Designing a nanobody against a carboxymuconolactone decarboxylase-like protein

The target is a carboxymuconolactone decarboxylase-like domain-containing protein from unclassified Candidatus Rokubacteria.

Target sequence: MTYGPVEGLVLRYAEQLTTRAAVDDALHAELGRHLSDREIVELAATIATANFTNRINGALAIEPER

Starting nanobody, numbered sequentially along the chain: EVKLVESGGGLVQPGGSLRLSCAASGSISGFLFIGWYRQTPGKQRDLVADIIARITTKYGDSVKGRFTISRDNTKNTVYLQMNSLKPEDTAVYYCYGIDYDLRDYWGQGTQVTVSS

Predicted structure:
Amino acid sequence: MTYGPVEGLVLRYAEQLTTRAAVDDALHAELGRHLSDREIVELAATIATANFTNRINGALAIEPER
Amino acid sequence: EVKLVESGGGLVQPGGSLRLSCAASGSISGFLFIGWYRQTPGKQRDLVADIIARITTKYGDSVKGRFTISRDNTKNTVYLQMNSLKPEDTAVYYCYGIDYDLRDYWGQGTQVTVSS
């Protein structure tokens, strides 16, 4: 399965941000050739929101009331 | 577990139109990518169109200007409007997504046949 060039960059961006809370400057710059600055900020925000939700649910795992 | 279910495939004449639907069993906001790939026998699946992080859309070169991807968040459904269909568009069309945990999801596929 071969992703399109933009999709491949977005996947790497999501992986780095999720695992390291940071993204390589070179990767950020390459993505900037395909997405505007605003689009990249929005992409990073959506990834971070998903990470935030997952971390909170994992850290504060709450069983449903019976 | 989110499931993706395609509908709307069928037989259509060249020049015609068809709209495919992909219903998700959960929120489509949970997808980093969601969209459509297609496959002809003996070939790899090729990107038709996707929505990236609800920000932007991308299209395969052969469908630009003829196909439009869209979504309805209230119905958790992604649509592919296919216009000016050609025999070369004949394929099995798969709904496809990757969530923010980078897990793949594939629908069962729906056959589109463009023939006189």

All structures and binding outcomes described here come from computation, not measurement.

The first variant carries R54F, in the binder's CDR2 loop, and is predicted to bind better than the starting design. Arg54 only grazes the target's Thr46, and Phe54 makes no consistent contact, so the contacts do not explain the gain from trading a positive charge for an aromatic ring. R54F is carried forward.

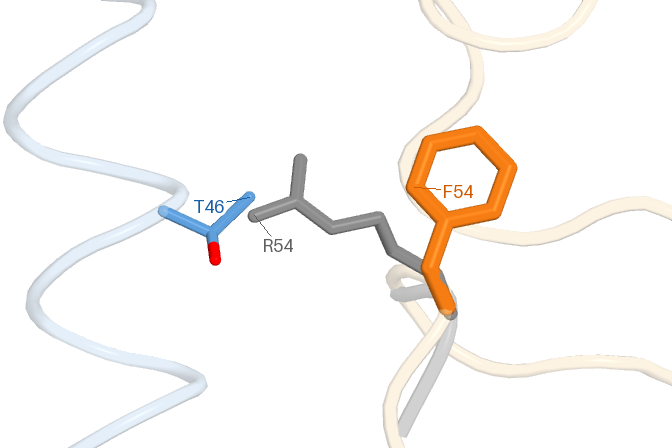
R54F beside target Thr46, with the old side chain in gray, the new one in orange and the target in blue. Throughout, dashed lines are the polar contacts of just the one model drawn; a bond that most other predictions lack is treated as absent in the text.

One would expect the K58L variant, also in CDR2, to bind about as tightly as the best design so far. Lysine and leucine both rest against the target's Val6, which suggests that a stretch of hydrocarbon is enough for this contact. Elsewhere, binder Ile52 loses target Glu7 and binder Tyr96 loses target Met1, at no evident net cost. Lys58 stays.

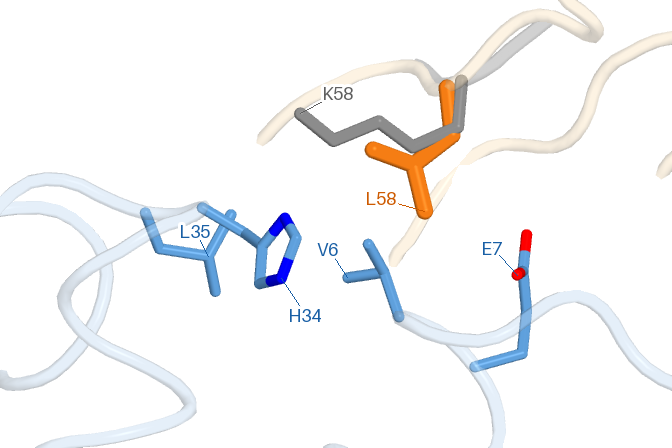
K58L with target Val6, Glu7, His34 and Leu35.

Given I52S in CDR2, predicted binding is greatly diminished. Ile52 lies against Glu7 and Val10, about a turn apart on a target helix, whereas the serine variant cannot be placed reliably on the target. A small hydroxyl side chain probably cannot replace the nonpolar cover that isoleucine gives Val10. The mutation is dropped.

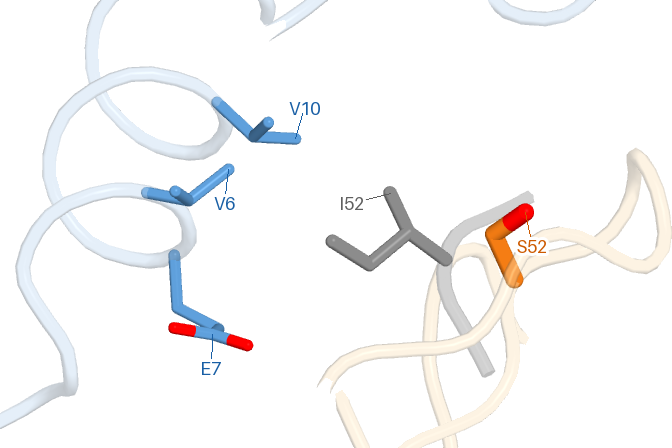
I52S overlaid on the earlier design's pose, with target Val6, Glu7 and Val10.

With I98R, Y100W and L102M together in CDR3, the binder is expected to underperform the best design so far. Beforehand, Ile98 touches target Tyr3 and Leu11, Tyr100 lies on target Thr46, Ile47 and Ala50, and Leu102 meets target Glu15. The variant has no dependable bound structure. Putting arginine's charge on a largely nonpolar patch is one plausible cost, but the three effects cannot be separated. None is kept.

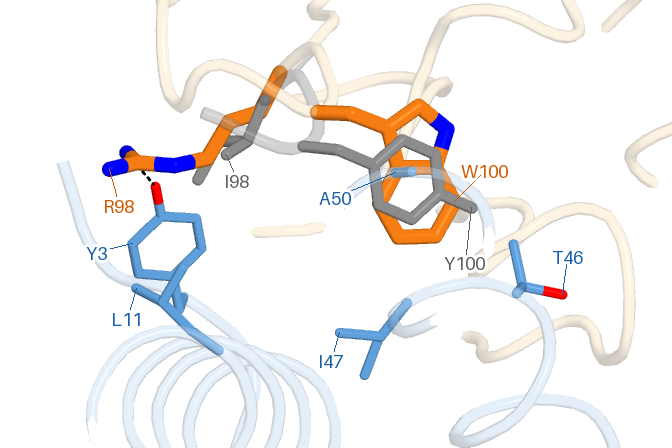
Y100W and I98R with target Tyr3, Leu11, Thr46, Ile47 and Ala50.

Combining F33N, A53L and I98Q leaves the binder's predicted hold far looser. In the best design so far, Phe33 of CDR1 contacts target Tyr3 and Glu7, Ala53 of CDR2 brushes target Leu43 and Thr46, and Ile98 covers target Tyr3 and Leu11. After the mutations, the binder's position is uncertain. Polar amides may be poor substitutes for the hydrophobic groups around Tyr3, or leucine may crowd the space alanine occupied. The set is discarded.

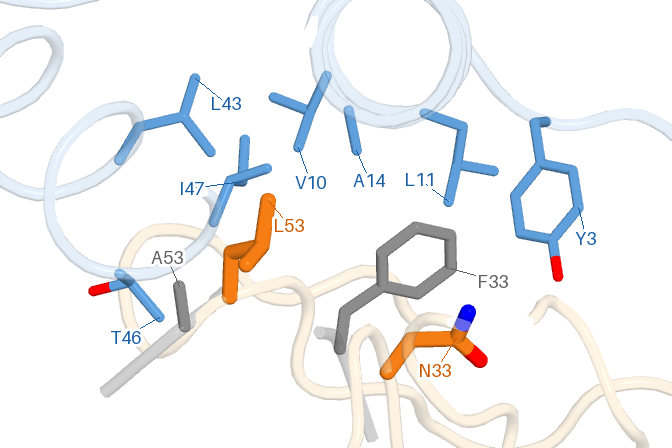
A53L and F33N with target Tyr3, Val10, Leu11, Leu43 and Thr46.

The variant with F33Q, A53E and T56E is predicted to bind far worse, and it yields no trustworthy arrangement on the target. It removes the ring that meets target Tyr3 and Glu7 and adds negative charge to CDR2, where Ala53 skims target Leu43 and Thr46 and Thr56 skims target Leu35 and Glu39. Repulsion from the target's Glu39 and Glu42 could contribute, although no single mutation can be blamed. All three are set aside.

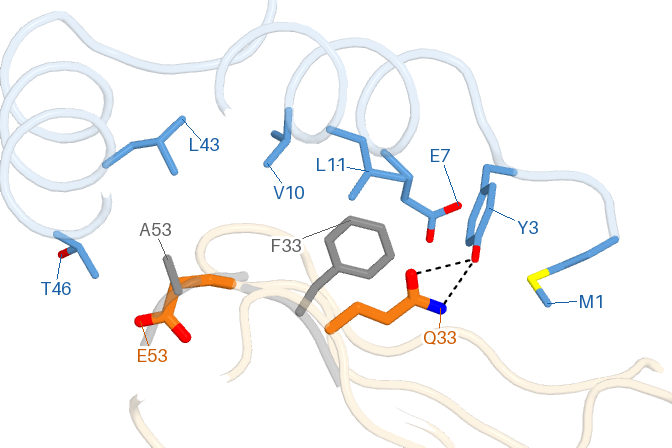
F33Q and A53E with target Tyr3, Glu7, Val10, Leu11, Leu43 and Thr46.

One would expect F33H alone to bind far more weakly than the best design so far. Phenylalanine sits against target Tyr3 and Glu7, but with histidine no convincing complex forms in the model. Histidine is also a flat ring, though smaller and more polar, so the position appears to need hydrophobic character that a ring alone does not guarantee. Histidine is not adopted.

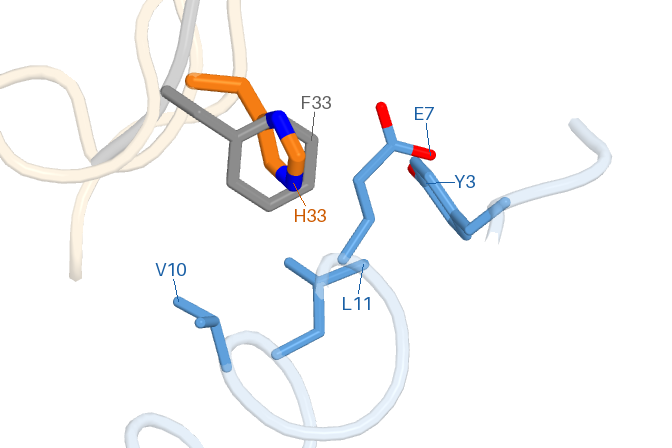
F33H with target Tyr3, Glu7, Val10 and Leu11.

Given I52R, the model expects sharply diminished binding. Arginine could in principle pair with the target's Glu7, but the packing of Ile52 on Glu7 and Val10 gives way to an unresolved binding position. Small polar and long charged replacements now share an outcome, which points to the value of isoleucine's nonpolar fit. Ile52 remains.

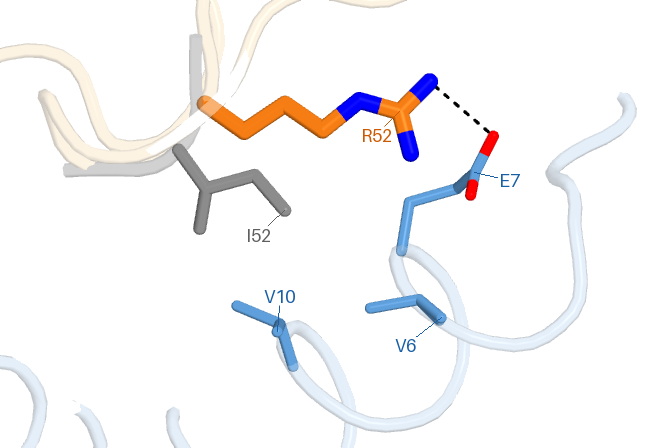
I52R with target Val6, Glu7 and Val10.

With Y100W as its only mutation, the binder is predicted to fall short of the best design so far. Tryptophan lies on the same target residues as tyrosine, namely Thr46, Ile47 and Ala50, so a change of partners does not explain the loss. The larger ring may fit this helical surface less well. It is not carried forward.

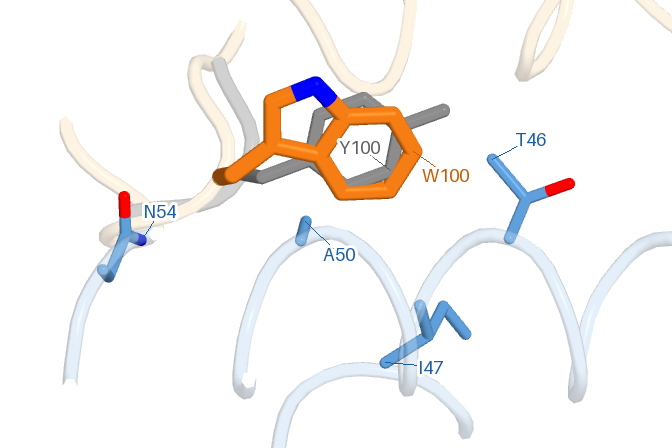
Y100W with target Thr46, Ile47, Ala50 and Asn54.

Together, I55S, T56I and Y100F make the predicted hold on the target far tighter. In CDR2, Ile55 had rested on target Glu39, Glu42 and Leu43, whereas Ser55 hydrogen bonds to Glu42 through both its backbone and its side chain. Ile56 settles against target Leu35, Glu39 and Glu42, a surface that threonine hardly reached. Phe100 keeps tyrosine's contacts with target Thr46, Ile47 and Ala50 without the hydroxyl.

Binder Leu32 also gains target Ala14 and Ile47, and binder Ala53 now sits firmly on target Leu43. A reasonable reading is that CDR2 suits both parts of a glutamate, offering hydrogen bond donors to the carboxylate and a nonpolar surface to the carbon stem. This variant alone cannot apportion the credit, and all three mutations enter the best design so far.

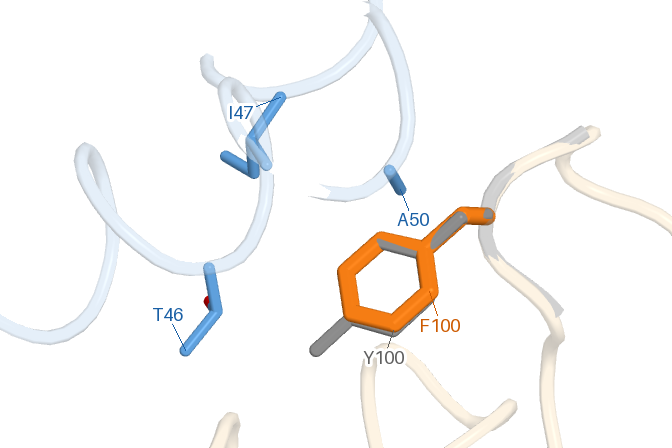
Y100F with target Thr46, Ile47 and Ala50.

The variant carrying F33R, K58E and L102Y is computed to bind far worse. Before the change, Phe33 contacts target Tyr3, Glu7 and Leu11, Lys58 touches target Val6 and hydrogen bonds to the backbone of target His34, and Leu102 meets target Glu15. The new contacts cannot be assigned with confidence. Arginine brings charge to a position that seems to favor hydrophobic groups, and glutamate cannot donate lysine's hydrogen bond, but any of the three could be responsible. None is retained.

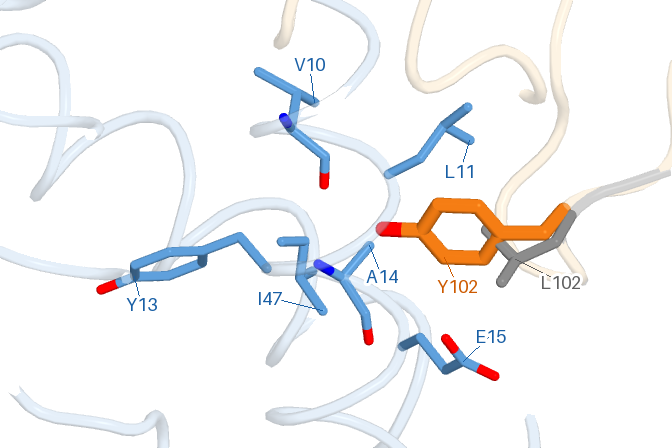
L102Y overlaid on the earlier design's pose, with target Leu11, Tyr13, Ala14 and Glu15.

One would expect the reversion I56T to bind more weakly than the best design so far. Threonine keeps the contact with target Glu39 but loses Leu35 and Glu42. This isolates one member of the earlier triple mutation and indicates that Ile56 contributes in its own right, probably through its longer nonpolar reach. Isoleucine stays.

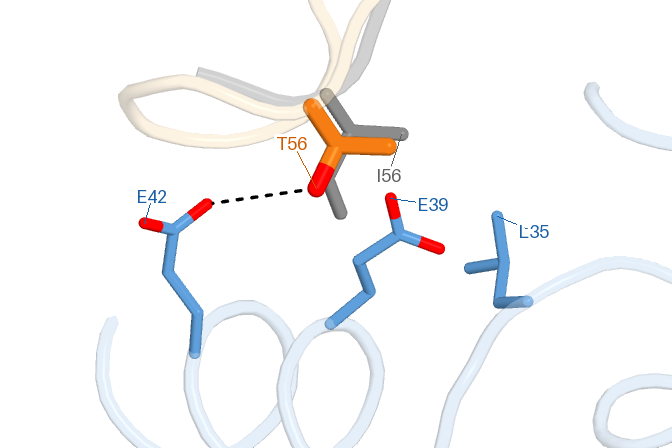
I56T with target Leu35, Glu39 and Glu42.

Given I52K, expected binding is again greatly diminished. Isoleucine's contacts with target Glu7 and Val10 are replaced by no well-defined interface. As with arginine, a possible salt bridge to Glu7 apparently does not make up for losing a branched hydrocarbon beside Val10. Lysine is rejected.

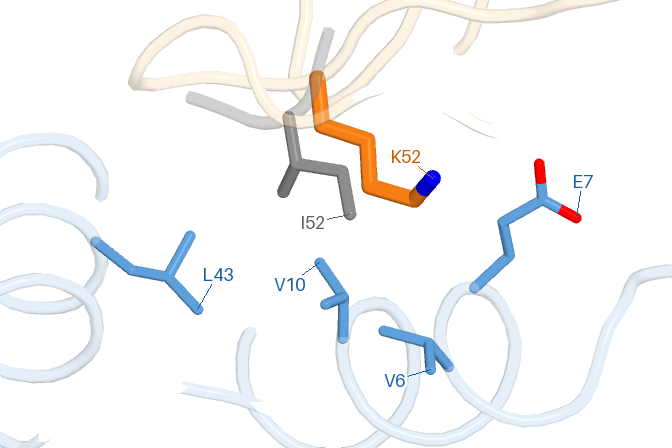
I52K with target Val6, Glu7, Val10 and Leu43.

With Y96F in CDR3, the binder is predicted to track the best design so far closely. Tyr96 touches target Met1 and Tyr3 and hydrogen bonds to Tyr3, while Phe96 keeps only the packing against Tyr3. The hydrogen bond seems to add little, perhaps because it merely replaces one to water. Tyr96 is left in place.

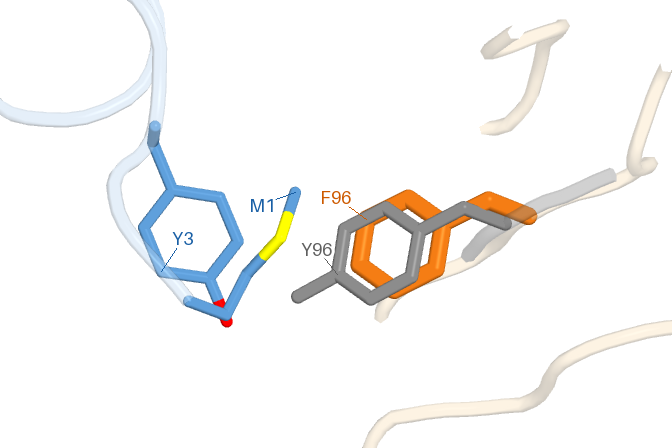
Y96F with target Met1 and Tyr3.

Restoring the starting CDR2 with F54R, S55I and I56T leaves the modelled hold far looser. In the best design so far, Phe54 lies against target Glu42 and bonds to it through the backbone, alongside the hydrogen bonds from Ser55. In the variant, Arg54 has no stable partner, Ile55 returns to packing on target Glu39, Glu42 and Leu43, and Thr56 only grazes the Leu35 and Glu39 that isoleucine covered.

Binder Phe33 also trades target Tyr3 for Val10, while binder Leu32 and Ala53 lose target Ile47 and Leu43, respectively. The predicted loss exceeds that from I56T alone, so position 54, position 55 or both probably matter too, and Phe100 does not sustain the earlier gain by itself. The reversions are discarded.

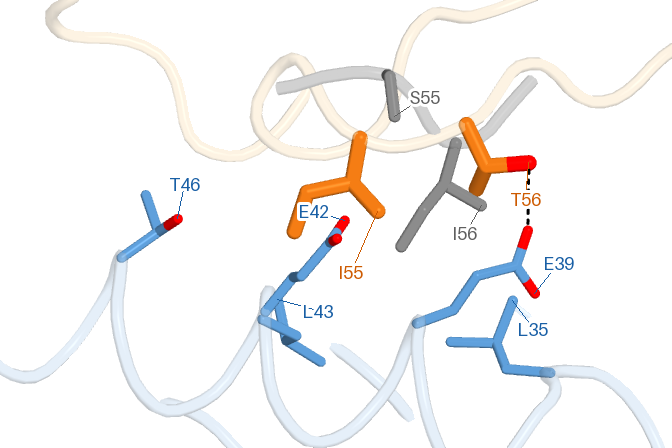
S55I and I56T with target Leu35, Glu39, Glu42, Leu43 and Thr46.

The F33I variant is predicted to bind better than the best design so far. Phenylalanine contacts target Tyr3, Glu7 and Leu11, whereas isoleucine contacts Glu7 and Val10. In the binder's framework, Tyr37 gains a hydrogen bond to the backbone of target Gly4 and Arg45 meets target Met1, while in CDR2 Phe54 reaches target Thr46. In exchange, binder Leu32 loses target Ala14 and Ile47, and binder Gln44 loses its hydrogen bond to target Thr2. Unlike histidine, isoleucine reduces bulk while staying nonpolar, which may let the binder seat itself more favorably. F33I is carried forward.

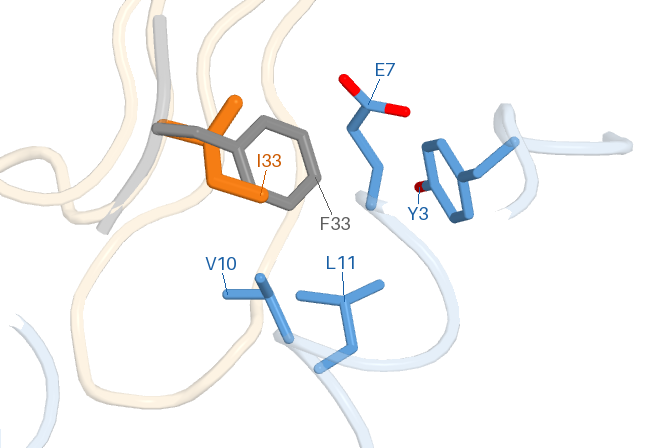
F33I with target Tyr3, Glu7, Val10 and Leu11.

One would expect the variant with L32I, I52T and I56T to bind far more weakly. Leu32 of CDR1 and Ile52 both lean on target Val10, and Ile56 covers target Leu35 and Glu39. With the mutations, the binder finds no clear seat. I56T was already unfavorable alone, and changes of shape and polarity around Val10 may add to its cost. None is kept.

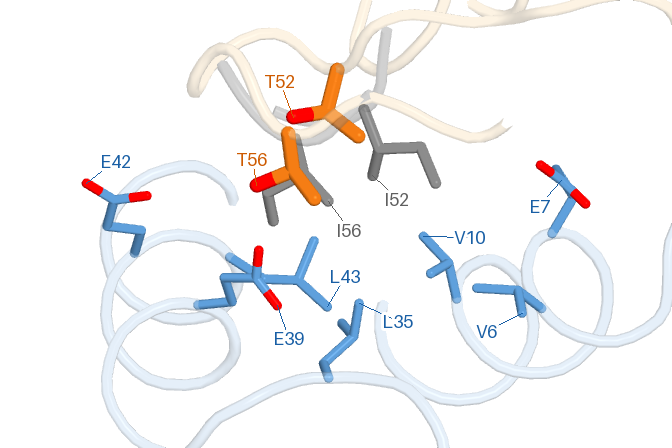
I56T and I52T overlaid on the earlier design's pose, with target Glu7, Val10, Leu35, Glu39 and Glu42.

Given L102Y alone, the model expects greatly diminished binding. Leucine touches only target Glu15, while tyrosine lies on Ala14 and Glu15 and hydrogen bonds to target Thr18 and the Ala14 backbone. Binder Ile33 also gains target Leu11. However, binder Leu32, Tyr37 and Arg45 lose target Val10, Tyr3 and Met1, respectively. Accommodating the larger ring may shift the binder, so that local gains cost more valuable packing elsewhere. Leu102 stays.

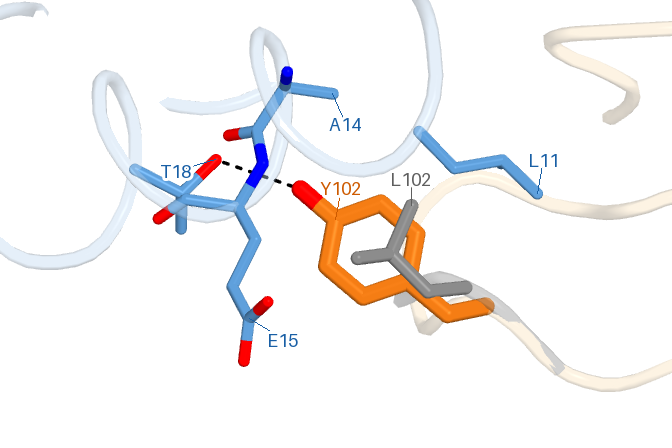
L102Y with target Leu11, Ala14, Glu15 and Thr18.

With I52V, S55R and I56L, the binder is expected to fall far behind the best design so far. Beforehand, Ile52 contacts target Val10, Ser55 hydrogen bonds to target Glu42, and Ile56 contacts target Leu35 and Glu39. The variant's placement is too uncertain to show what survives. Valine is shorter than isoleucine, leucine branches differently, and arginine may be too large for serine's site despite its complementary charge. These possibilities cannot be told apart, and the set is dropped.

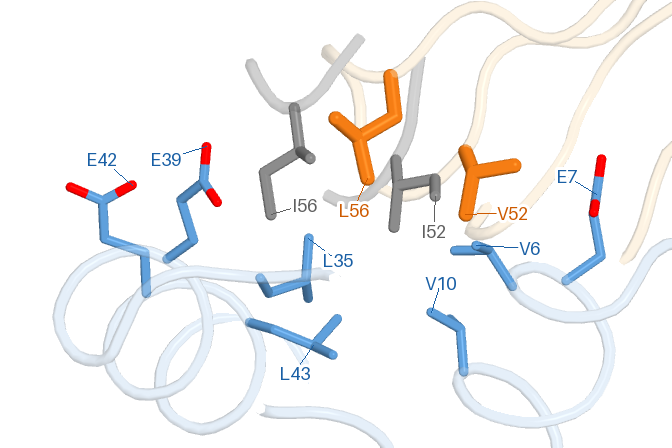
I52V and I56L with target Glu7, Val10, Leu35, Glu39 and Glu42.

The best design overall carries F33I, R54F, I55S, T56I and Y100F. It is predicted to bind far better than the starting nanobody, and its interface is modelled with confidence.

Final sequence: EVKLVESGGGLVQPGGSLRLSCAASGSISGFLIIGWYRQTPGKQRDLVADIIAFSITKYGDSVKGRFTISRDNTKNTVYLQMNSLKPEDTAVYYCYGIDFDLRDYWGQGTQVTVSS

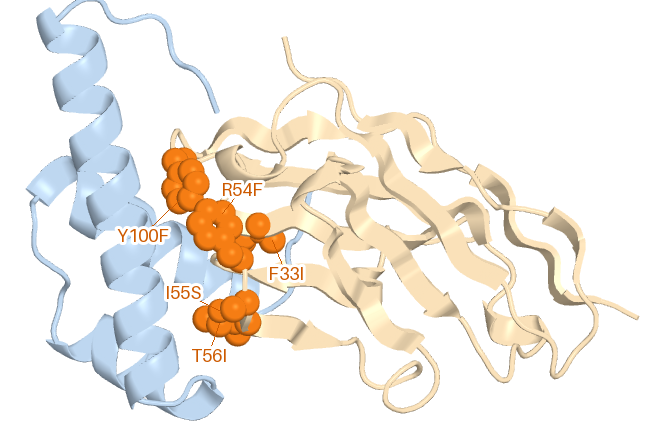
The whole final complex, with the target in pale blue, the binder in pale orange and the mutated side chains as orange spheres.

Against this target, the predictions favor aliphatic side chains around Val10, supplied by binder Leu32, Ile33 and Ile52. Along the target's acidic helix they favor a CDR2 that combines hydrogen bonding with nonpolar packing: a small donor, Ser55, faces target Glu42, Ile56 covers target Leu35 and Glu39, and Ala53 and Phe54 between them meet target Leu43 and Thr46. In CDR3, hydrophobic Ile98 lies on target Tyr3 and Leu11, Phe100 on target Thr46 and Ala50, and Leu102 on target Glu15, while framework Tyr37, Arg45 and Trp106 gather around target Met1.

Binder positions 58 and 96 tolerate leucine and phenylalanine, respectively, with no predicted gain. The predictions disfavor polar or charged side chains at 33 and 52, arginine at 54, threonine at 56, and the added bulk of tryptophan at 100 or tyrosine at 102. They also caution against polar groups at 98 and extra negative charge in CDR2, although that evidence comes only from combined mutations.